How do you grip a greasy patch that is ringed with charge? That is the problem posed by this site on a toxin from Phaeobacter, and the binder here is a nanobody. All structures and binding effects are computed estimates that experiments would have to confirm.

Target sequence: MGQPDPLSLYLTPKAQSDLEEVWLYSVRTWGREQADLYLDTLEQVFETLCYLPELAREYTEISPAVRMHQTGQHVVIYQAQADHLAVIRILGVRQNWRGVIRALDA

Starting nanobody: QVQLQESGGGLVQAGGSLRLSCAASGRLIDRLTIGWFRKAPGKEREFVAAIRMKSGTTYYADSVKGRFAFSRDNAKNTVYLQMNSLKPEDTAVYYCVAGWGVSTGYDEPEAYKYWGQGTQVTVSS

Predicted complex (target, then binder):
């Protein structure tokens, strides 16, 4: 019995923009070296979620439900789809992420 | 933000070669996946190839394996796609594409936020 195959990673365009903003903020705040290490951590989190998509519980107050995984100063908002891990947003823990999540309700 | 500039397209006889270039400008270039899609008239966009800039790992569509190869010049943030043994069915507009955090979904156009203007490749019989 081997490891299960991971889901395919998909960052939405907004999540890709969030990642750029995380990096830029981190460079300005802590310098390039620390920003690069923090991005490595976020990328490792994405890989972990691809292997363990149910690691975070669902936030069911919106439809479709999302999962939220906090790492460092950010929350990774994602969905486990049939063959994809879809990263929807990457938001600061002090940001109004509840308001952002409700705006996702389609 | 990232901007992509393609070059190197043109007209070539079947069996010939072309080298496409994609120059990337912006921040975080070393964390991008850079790739190529192509669009022929009457067909959907087709994945051609991608390279993960951090690791150098490359991916190729089955239709181009063994004929197309990446190289790169990291000092210029430029990737090259060497296209050998060209066939008429390779005729298309080739788009350089780039995205962050693209790993196992490299063959899906929705994974790429940044798209170049395209360069025409025409392979005559």
């Amino acid at each position: 019995m081997g490891q299960p195959d991971p889901l395919s990673l998909y960052l939405t365009p907004k999540a890709q923009s969030d990642l750029e903003e995380v990096w830029l903020y981190s460079v300005r705040t802590w310098g390039r070296e620390q920003a690069d290490l923090y991005l490595d951590t976020l990328e490792q989190v994405f890989e972990t979620l691809c292997y363990l998509p149910e690691l975070a519980r669902e936030y069911t107050e919106i439809s479709p439900a999302v999962r939220m995984h906090q790492t460092g100063q950010h929350v990774v908002i994602y969905q486990a789809q049939a063959d994809h891990l879809a990263v929807i947003r990457i938001l600061g823990v002090r940001q109004n992420w509840r308001g952002v999540i409700r705006a996702l309700d389609a | 933000q990232v901007q992509l500039q393609e070059s190197g397209g043109g007209l070539v006889q079947a069996g010939g070669s072309l080298r496409l270039s994609c120059a990337a400008s912006g921040r975080l270039i070393d964390r991008l996946t850079i790739g190529w899609f192509r669009k022929a008239p009457g067909k959907e966009r087709e994945f051609v190839a991608a390279i993960r800039m951090k690791s150098g790992t490359t991916y190729y569509a089955d239709s181009v394996k063994g004929r197309f190869a990446f190289s790169r010049d990291n000092a210029k943030n430029t990737v090259y796609l060497q296209m050998n043994s060209l066939k008429p069915e390779d005729t298309a507009v080739y788009y350089c594409v780039a995205g962050w955090g693209v790993s196992t979904g490299y063959d899906e156009p929705e994974a790429y936020k940044y798209w170049g203007q395209g360069t025409q490749v025409t392979v005559s019989s």

Numbering runs sequentially along each chain, with no antibody scheme. The target's helices offer hydrophobic Leu19, Trp23, Leu24 and Leu39, acidic Glu20, Asp36, Asp40 and Glu43, and basic Arg32. A strand runs from Ser8 to Leu11. The nanobody meets these with its loops CDR1, CDR2 and CDR3. Each trial mutates the current lead, initially the starting design, and is compared with it.

## Trial 1: Positions 99, 101 and 103

Q: Is binding lost with leucine in place of Gly99, lysine in place of Gly101 and lysine in place of Ser103, all in CDR3?

A: No, predicted binding is about preserved. Lys103 packs against target Glu47, but the other new side chains only graze the surface. The pose shifts, and binder Trp100 and Ala111 lose their backbone hydrogen bonds to target Gln16. Gains and losses may cancel. The starting design stays.

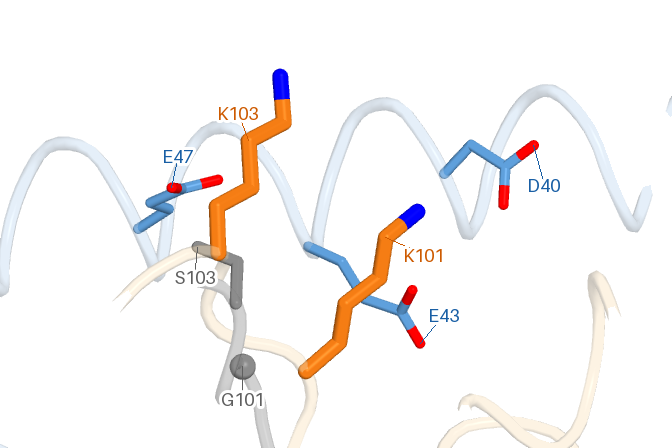
Lys101 and Lys103 near target Asp40, Glu43 and Glu47, with the old binder overlaid on the new pose, old side chains gray, new ones orange and target residues blue. Here and below, any dashes link polar atoms that lie close in one sampled model; a bond that most other predictions lack is treated as absent in the text.

## Trial 2: Positions 28, 53 and 54

Q: Does threonine in place of Leu28, with tryptophan in place of Met53 and arginine in place of Lys54, raise, lower or preserve binding?

A: It raises predicted binding. In CDR1, Leu28 lies against target Trp23 and Leu39, whereas the smaller, polar Thr28 sits against Glu20, Trp23 and Leu24. In CDR2, Arg54 forms salt bridges with target Asp36 and Asp40, where lysine pairs with Asp40 and Glu43. Position 53 makes no lasting contact either way. Credit cannot be divided, and all three mutations carry forward.

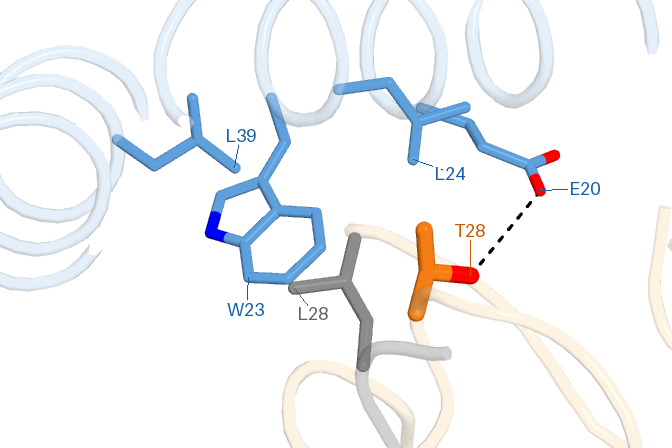
Threonine replacing Leu28, with target Glu20, Trp23, Leu24 and Leu39.

## Trial 3: Positions 30 and 101

Q: Quick check on glutamate in place of Asp30 and arginine in place of Gly101: gain, loss or wash?

A: A predicted loss. Glu30 keeps the salt bridge to target Arg32, and Arg101 adds one to target Glu43. Binder Gln1 loses a backbone hydrogen bond to target Glu20, but the contacts do not clearly explain the decline. The current lead stands.

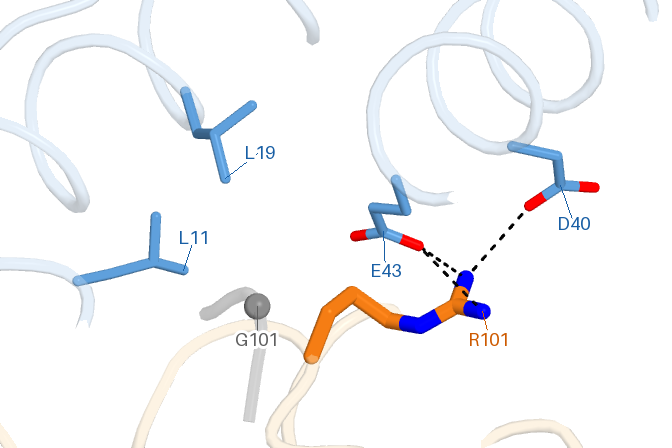
Arginine replacing Gly101, with target Leu11, Leu19, Asp40 and Glu43.

## Trial 4: Positions 27, 31 and 113

Q: Before anyone orders tryptophan in place of Arg27, histidine in place of Arg31 and tryptophan in place of Lys113, do they hurt binding?

A: Yes, predicted binding suffers, and no reliable pose emerges. In the current lead, Arg27 touches target Leu24, Lys113 hydrogen-bonds to Ser17, and Arg31 pairs with Asp36, Asp40 and Glu43. Stripping positive charge from opposite an acidic surface is a plausible cause. None is kept.

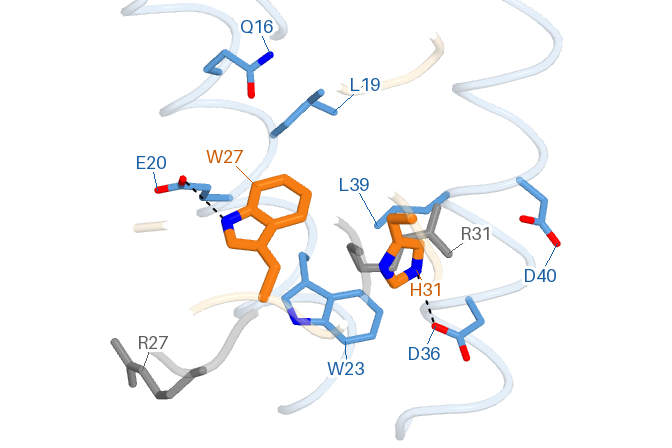
His31 and Trp27, with target residues including Trp23, Asp36 and Asp40.

## Trial 5: Positions 30 and 113

Q: Is the interaction likely to be reinforced by glutamate in place of Asp30 and leucine in place of Lys113?

A: Yes, the prediction improves. Glu30 again pairs with target Arg32, and binder Arg54 no longer sits near that like charge. In CDR3, Leu113 trades the hydrogen bond to target Ser17 for packing on Pro13, still touching Gln16. Both carry forward. Glu30 also appears in trial 3, which hints that Arg101 is the liability there.

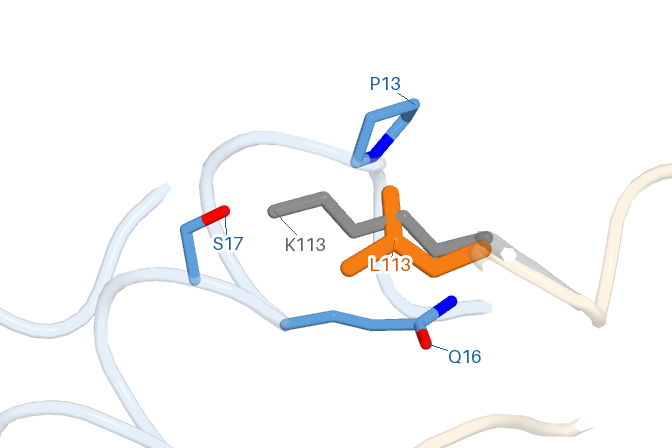
Leucine replacing Lys113, with target Pro13, Gln16 and Ser17.

## Trial 6: Positions 28, 30 and 54

Q: Is binding lost on restoring leucine in place of Thr28, aspartate in place of Glu30 and lysine in place of Arg54?

A: Yes, predicted binding declines sharply. Leu28 cannot make the hydrogen bond that Thr28 now offers target Glu20. The shorter Asp30 loses target Arg32, and Lys54 keeps Asp40 but loses Asp36. The pose also shifts, loosening binder Trp100 from target Gln16 and Glu20. The three displaced residues seem to matter as a set, and they stay.

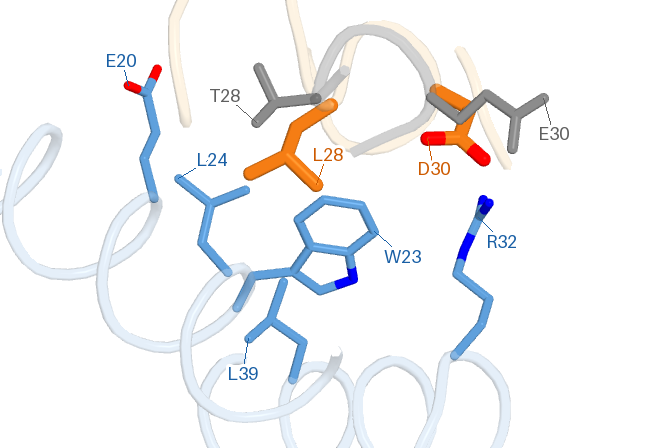
Leu28 and Asp30, with target Glu20, Trp23, Leu24, Arg32 and Leu39.

## Trial 7: Position 31

Q: Does tyrosine in place of Arg31 raise, lower or preserve binding?

A: It lowers predicted binding greatly. Tyrosine still packs on target Trp23 and Leu39 and hydrogen-bonds to Asp36, but the salt bridges to Asp36, Asp40 and Glu43 vanish. Binder Arg54 also loses target Asp36. This lone mutation suggests that packing cannot replace arginine's charged head. Arg31 stays.

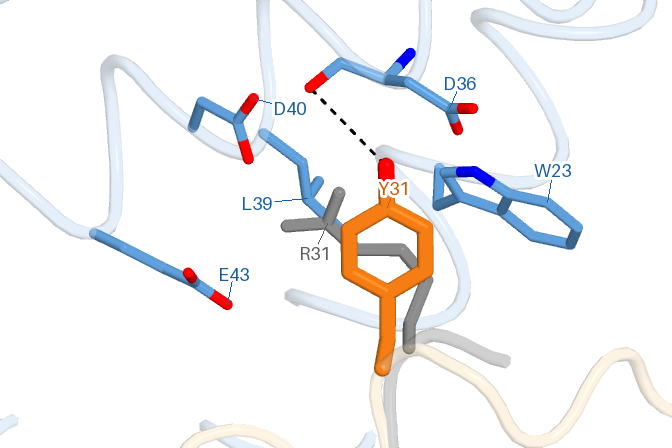
Tyrosine replacing Arg31, with target Trp23, Asp36, Leu39, Asp40 and Glu43.

## Trial 8: Positions 31, 54 and 99

Q: Leucine in place of Arg31, lysine in place of Arg54 and lysine in place of Gly99: gain, loss or wash?

A: A large predicted loss, with no dependable pose. Both arginines facing target Asp36 and Asp40 are gone, and a long side chain replaces a glycine that only brushes target Gln16. Losing Arg31 is a likely contributor. The current lead is unchanged.

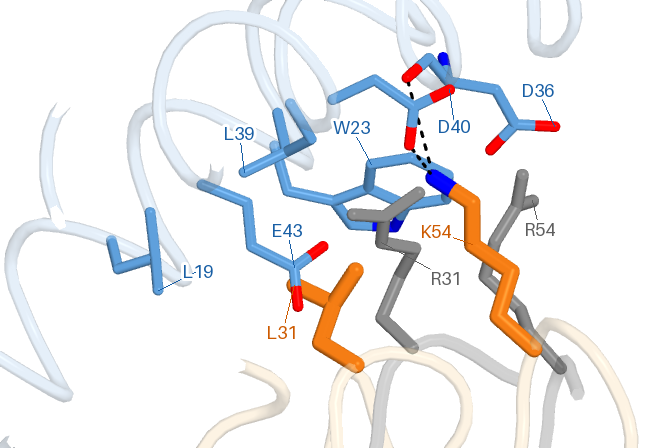
Leu31 and Lys54, with target residues including Asp36, Asp40 and Glu43.

## Trial 9: Positions 31 and 111

Q: Would ordering lysine in place of Arg31 and glutamine in place of Ala111 cost us binding?

A: Yes, predicted binding suffers badly, and the docking is uncertain. Lysine keeps the charge but lacks arginine's broad guanidinium group, which can span several carboxylates. Glutamine adds bulk where the binder's backbone bonds to target Gln16. Either could be responsible, and neither is kept.

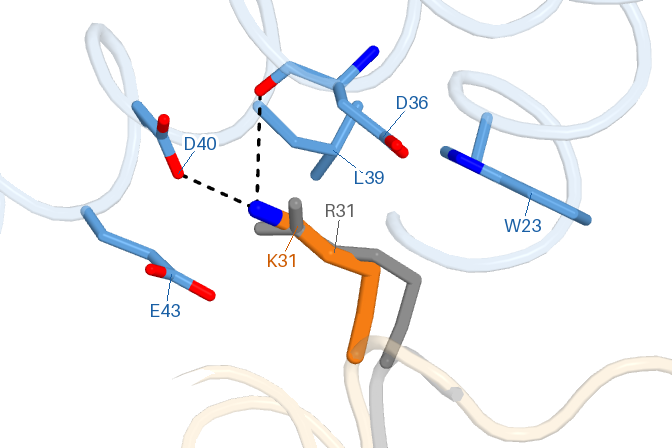
Lysine replacing Arg31, with target Trp23, Asp36, Leu39, Asp40 and Glu43.

## Trial 10: Positions 30, 100 and 113

Q: Is the interaction reinforced by methionine in place of Glu30, arginine in place of Trp100 and threonine in place of Leu113?

A: No, it is predicted to be severely undermined, with no trustworthy pose. Methionine cannot form Glu30's salt bridge to target Arg32, and threonine offers Pro13 less hydrocarbon. Trp100 covers target Leu19, Trp23 and Leu39, a patch probably ill suited to a charge. All three are dropped.

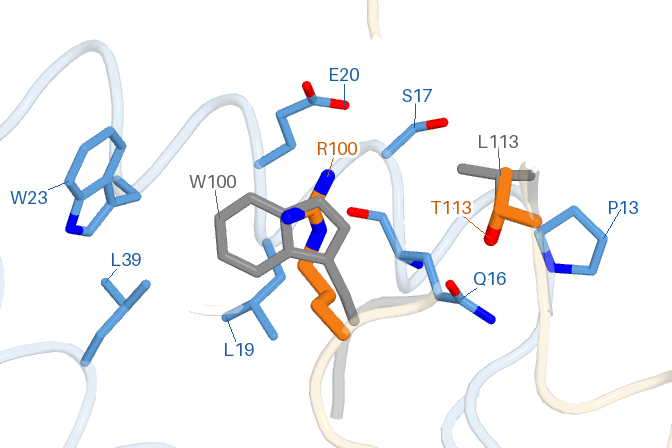
Arg100 and Thr113 laid onto the earlier pose, with target residues including Pro13, Leu19, Trp23 and Leu39.

## Trial 11: Positions 28, 100 and 111

Q: Is binding lost with histidine in place of Thr28, phenylalanine in place of Trp100 and glycine in place of Ala111?

A: Yes, predicted binding falls steeply. His28 loses the hydrogen bond to target Glu20 and the packing on Leu24. Phe100 keeps most of tryptophan's contacts but no longer packs on target Gln16, while Gly111 retains its backbone bond there. These modest changes only partly explain the drop. The current lead holds.

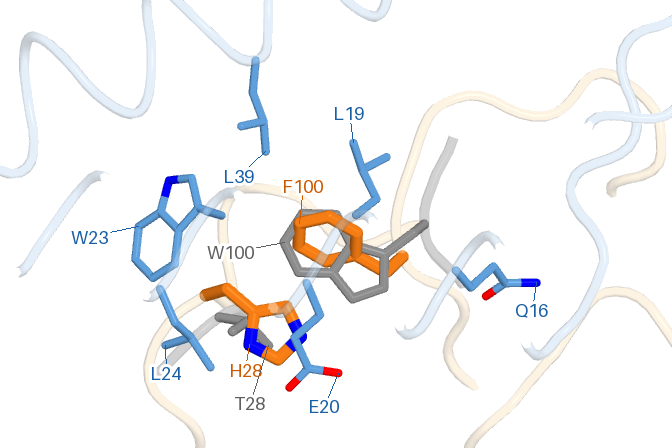
Phe100 and His28, with target residues including Gln16, Glu20, Trp23 and Leu24.

## Trial 12: Positions 28, 103 and 104

Q: Does isoleucine in place of Thr28, with aspartate in place of Ser103 and serine in place of Thr104, raise, lower or preserve binding?

A: It lowers predicted binding. Isoleucine is branched like threonine but has no hydroxyl, and it keeps only target Trp23, losing Glu20 and Leu24. Along the target's strand, Asp103 gains a hydrogen bond to the Leu9 backbone while Ser104 gives one up. That looks like an even trade, casting suspicion on position 28. Nothing carries forward.

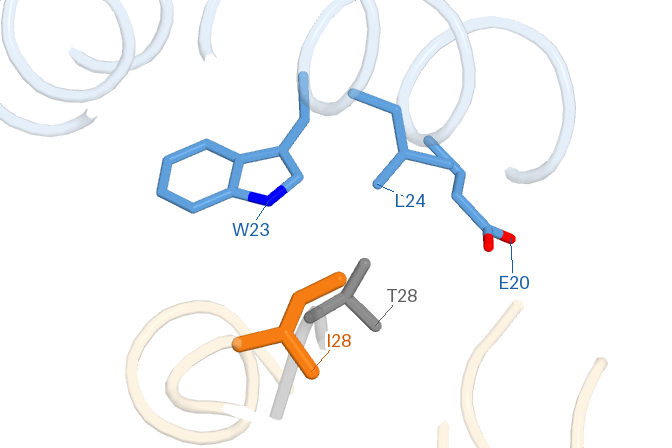
Isoleucine replacing Thr28, with target Glu20, Trp23 and Leu24.

## Trial 13: Position 100

Q: Asparagine in place of Trp100: gain, loss or wash?

A: A predicted loss. The backbone bond and packing at target Gln16 survive, but contact with Leu19, Glu20, Trp23 and Leu39 disappears. With nothing else mutated, the large indole ring appears to earn its place by covering this mostly hydrophobic surface. Trp100 stays.

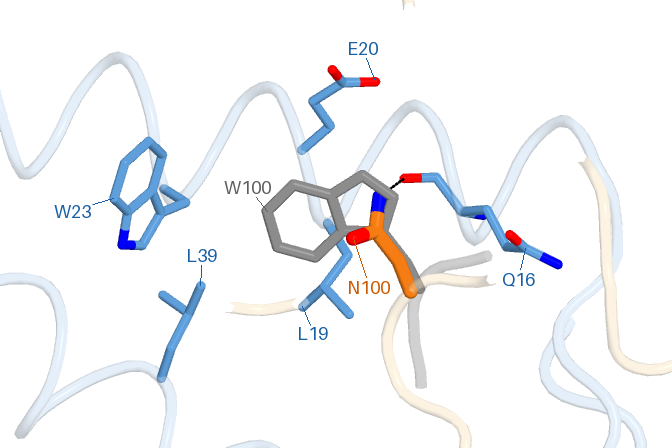
Asparagine replacing Trp100, with target Gln16, Leu19, Glu20, Trp23 and Leu39.

## Trial 14: Positions 28 and 31

Q: Before glycine in place of Thr28 and lysine in place of Arg31 go on the order sheet, do they hurt binding?

A: Yes, predicted binding suffers heavily. Gly28 merely skims target Trp23 and loses Glu20 and Leu24. Lys31 pairs with target Asp36 and Asp40 but misses Glu43. Charge alone may be insufficient at position 31, though the glycine clouds that reading. Both are discarded.

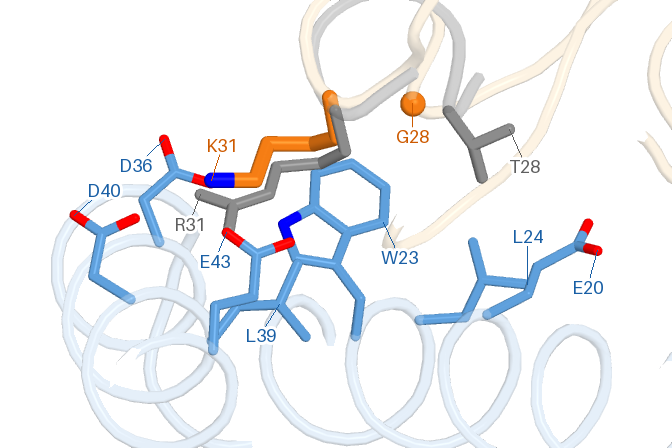
Lys31 and Gly28, with target residues including Glu20, Trp23, Asp40 and Glu43.

## Trial 15: Position 32

Q: Is the interaction likely to be reinforced by methionine in place of the binder's Leu32?

A: Yes, it is predicted to strengthen. Neither side chain makes steady contact with the target, yet binder Trp100 gains a hydrogen bond to target Glu20, and binder Tyr114 packs against that glutamate. The effect may be indirect, with flexible methionine in CDR1 letting its neighbours settle. Met32 joins the current lead.

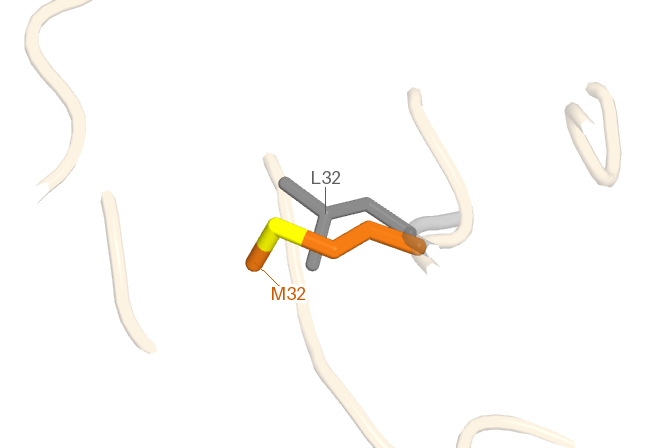
Methionine replacing binder Leu32, with no target residue near enough to draw.

## Trial 16: Positions 99, 102 and 113

Q: Is binding lost with methionine in place of Gly99, alanine in place of Val102 and lysine in place of Leu113?

A: No, the prediction is a gain. Ala102 packs on target Glu43, where valine has no steady contact. Lys113 regains target Ser17 while keeping Pro13 and Gln16, and Met99, like glycine, only grazes Gln16. Binder Trp100 adds target Leu11 and moves its hydrogen bond from Glu20 to Glu43, while binder Met32 now touches Glu20. No single mutation can claim the gain, and all three carry forward.

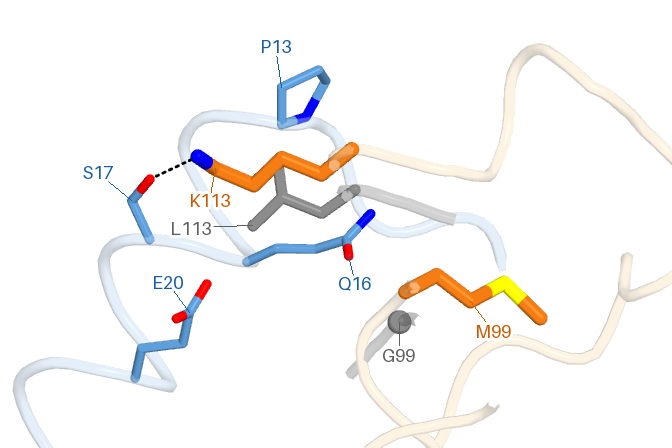
Lys113 and Met99, with target Pro13, Gln16, Ser17 and Glu20.

## Trial 17: Positions 31, 32 and 103

Q: Does leucine in place of Arg31, with alanine in place of Met32 and arginine in place of Ser103, raise, lower or preserve binding?

A: It lowers predicted binding drastically, and the nanobody docks differently. Leu31 packs on target Leu19, Glu20, Trp23 and Leu39 but forms no salt bridges. Ala32 loses target Glu20, and Arg103 leaves the strand for target Glu43 and Gln44. Extra packing again seems a poor substitute for Arg31. The current lead remains.

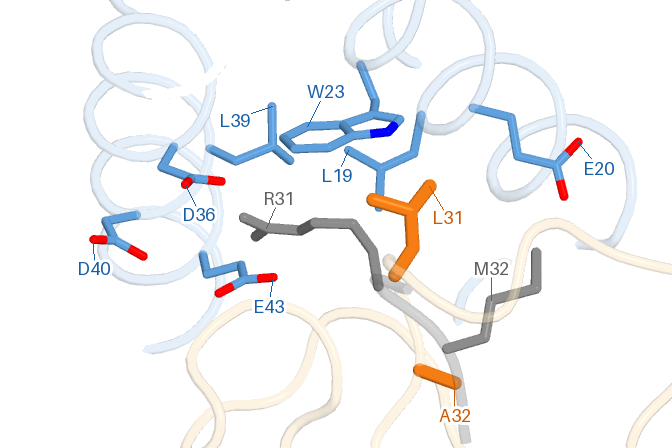
Leu31 and Ala32, with target residues including Leu19, Glu20, Trp23 and Leu39.

## Trial 18: Positions 54 and 99

Q: Asparagine in place of Arg54 and tryptophan in place of Met99: gain, loss or wash?

A: A large predicted loss, without a credible pose. Neutral asparagine cannot keep the salt bridge to target Asp40, and tryptophan may be too bulky beside target Gln16. The two effects cannot be separated, and neither mutation is kept.

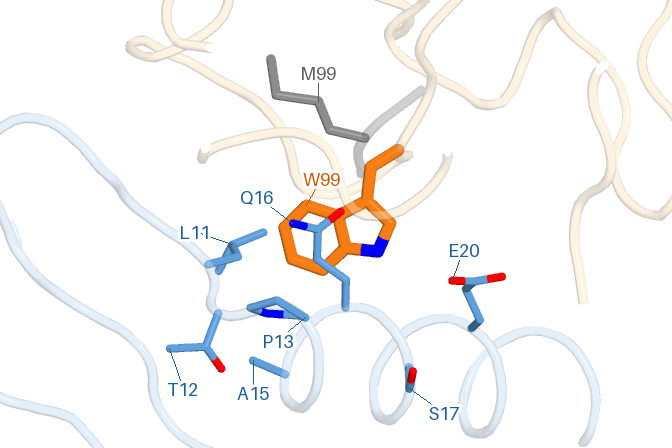
Trp99 laid onto the earlier pose, with target residues including Leu11, Pro13, Gln16 and Glu20.

## The final design

The best design overall comes from trial 16. It is predicted to bind far better than the start, with a confidently modelled interface. It differs from the start by Thr28, Glu30, Met32, Trp53, Arg54, Met99 and Ala102.

Final sequence: QVQLQESGGGLVQAGGSLRLSCAASGRTIERMTIGWFRKAPGKEREFVAAIRWRSGTTYYADSVKGRFAFSRDNAKNTVYLQMNSLKPEDTAVYYCVAMWGASTGYDEPEAYKYWGQGTQVTVSS

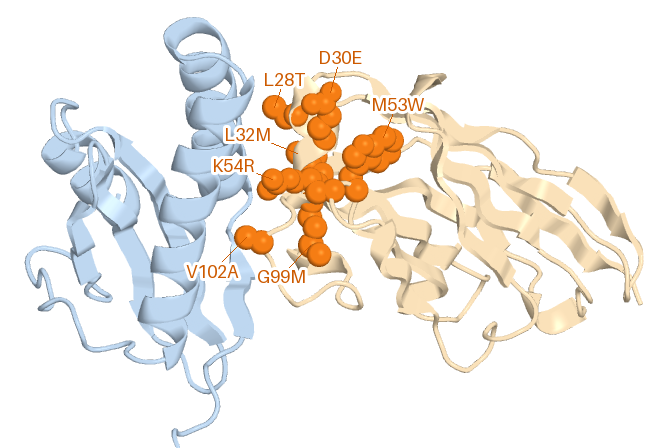
The final complex, target pale blue and binder pale orange, with side chains that differ from the start as orange spheres.

## What this target wants

The predictions favor two anchors on the binder. Arg31 lays its stem on target Trp23 and Leu39 and pairs its head with Asp36, Asp40 and Glu43, and every variant lacking it fares worse. Trp100 spreads a large aromatic ring over target Leu11, Leu19, Trp23 and Leu39.

Around these, they favor a small hydroxyl-bearing residue at 28 for target Glu20, glutamate at 30 for target Arg32, arginine at 54 for target Asp40, and methionine at 32. The evidence for 28, 30 and 54 comes from combined mutations. Binder Thr104 holds the backbone of target Leu9, and Ala111 bonds to target Gln16. Position 113 accepts leucine or lysine against target Pro13.

The predictions argue against replacing either anchor, even with a similar residue, and against giving up polar contacts for hydrophobic bulk. Nor does extra positive charge guarantee anything on this acidic surface: no variant adding lysine or arginine at 99, 100, 101 or 103 is predicted to bind better.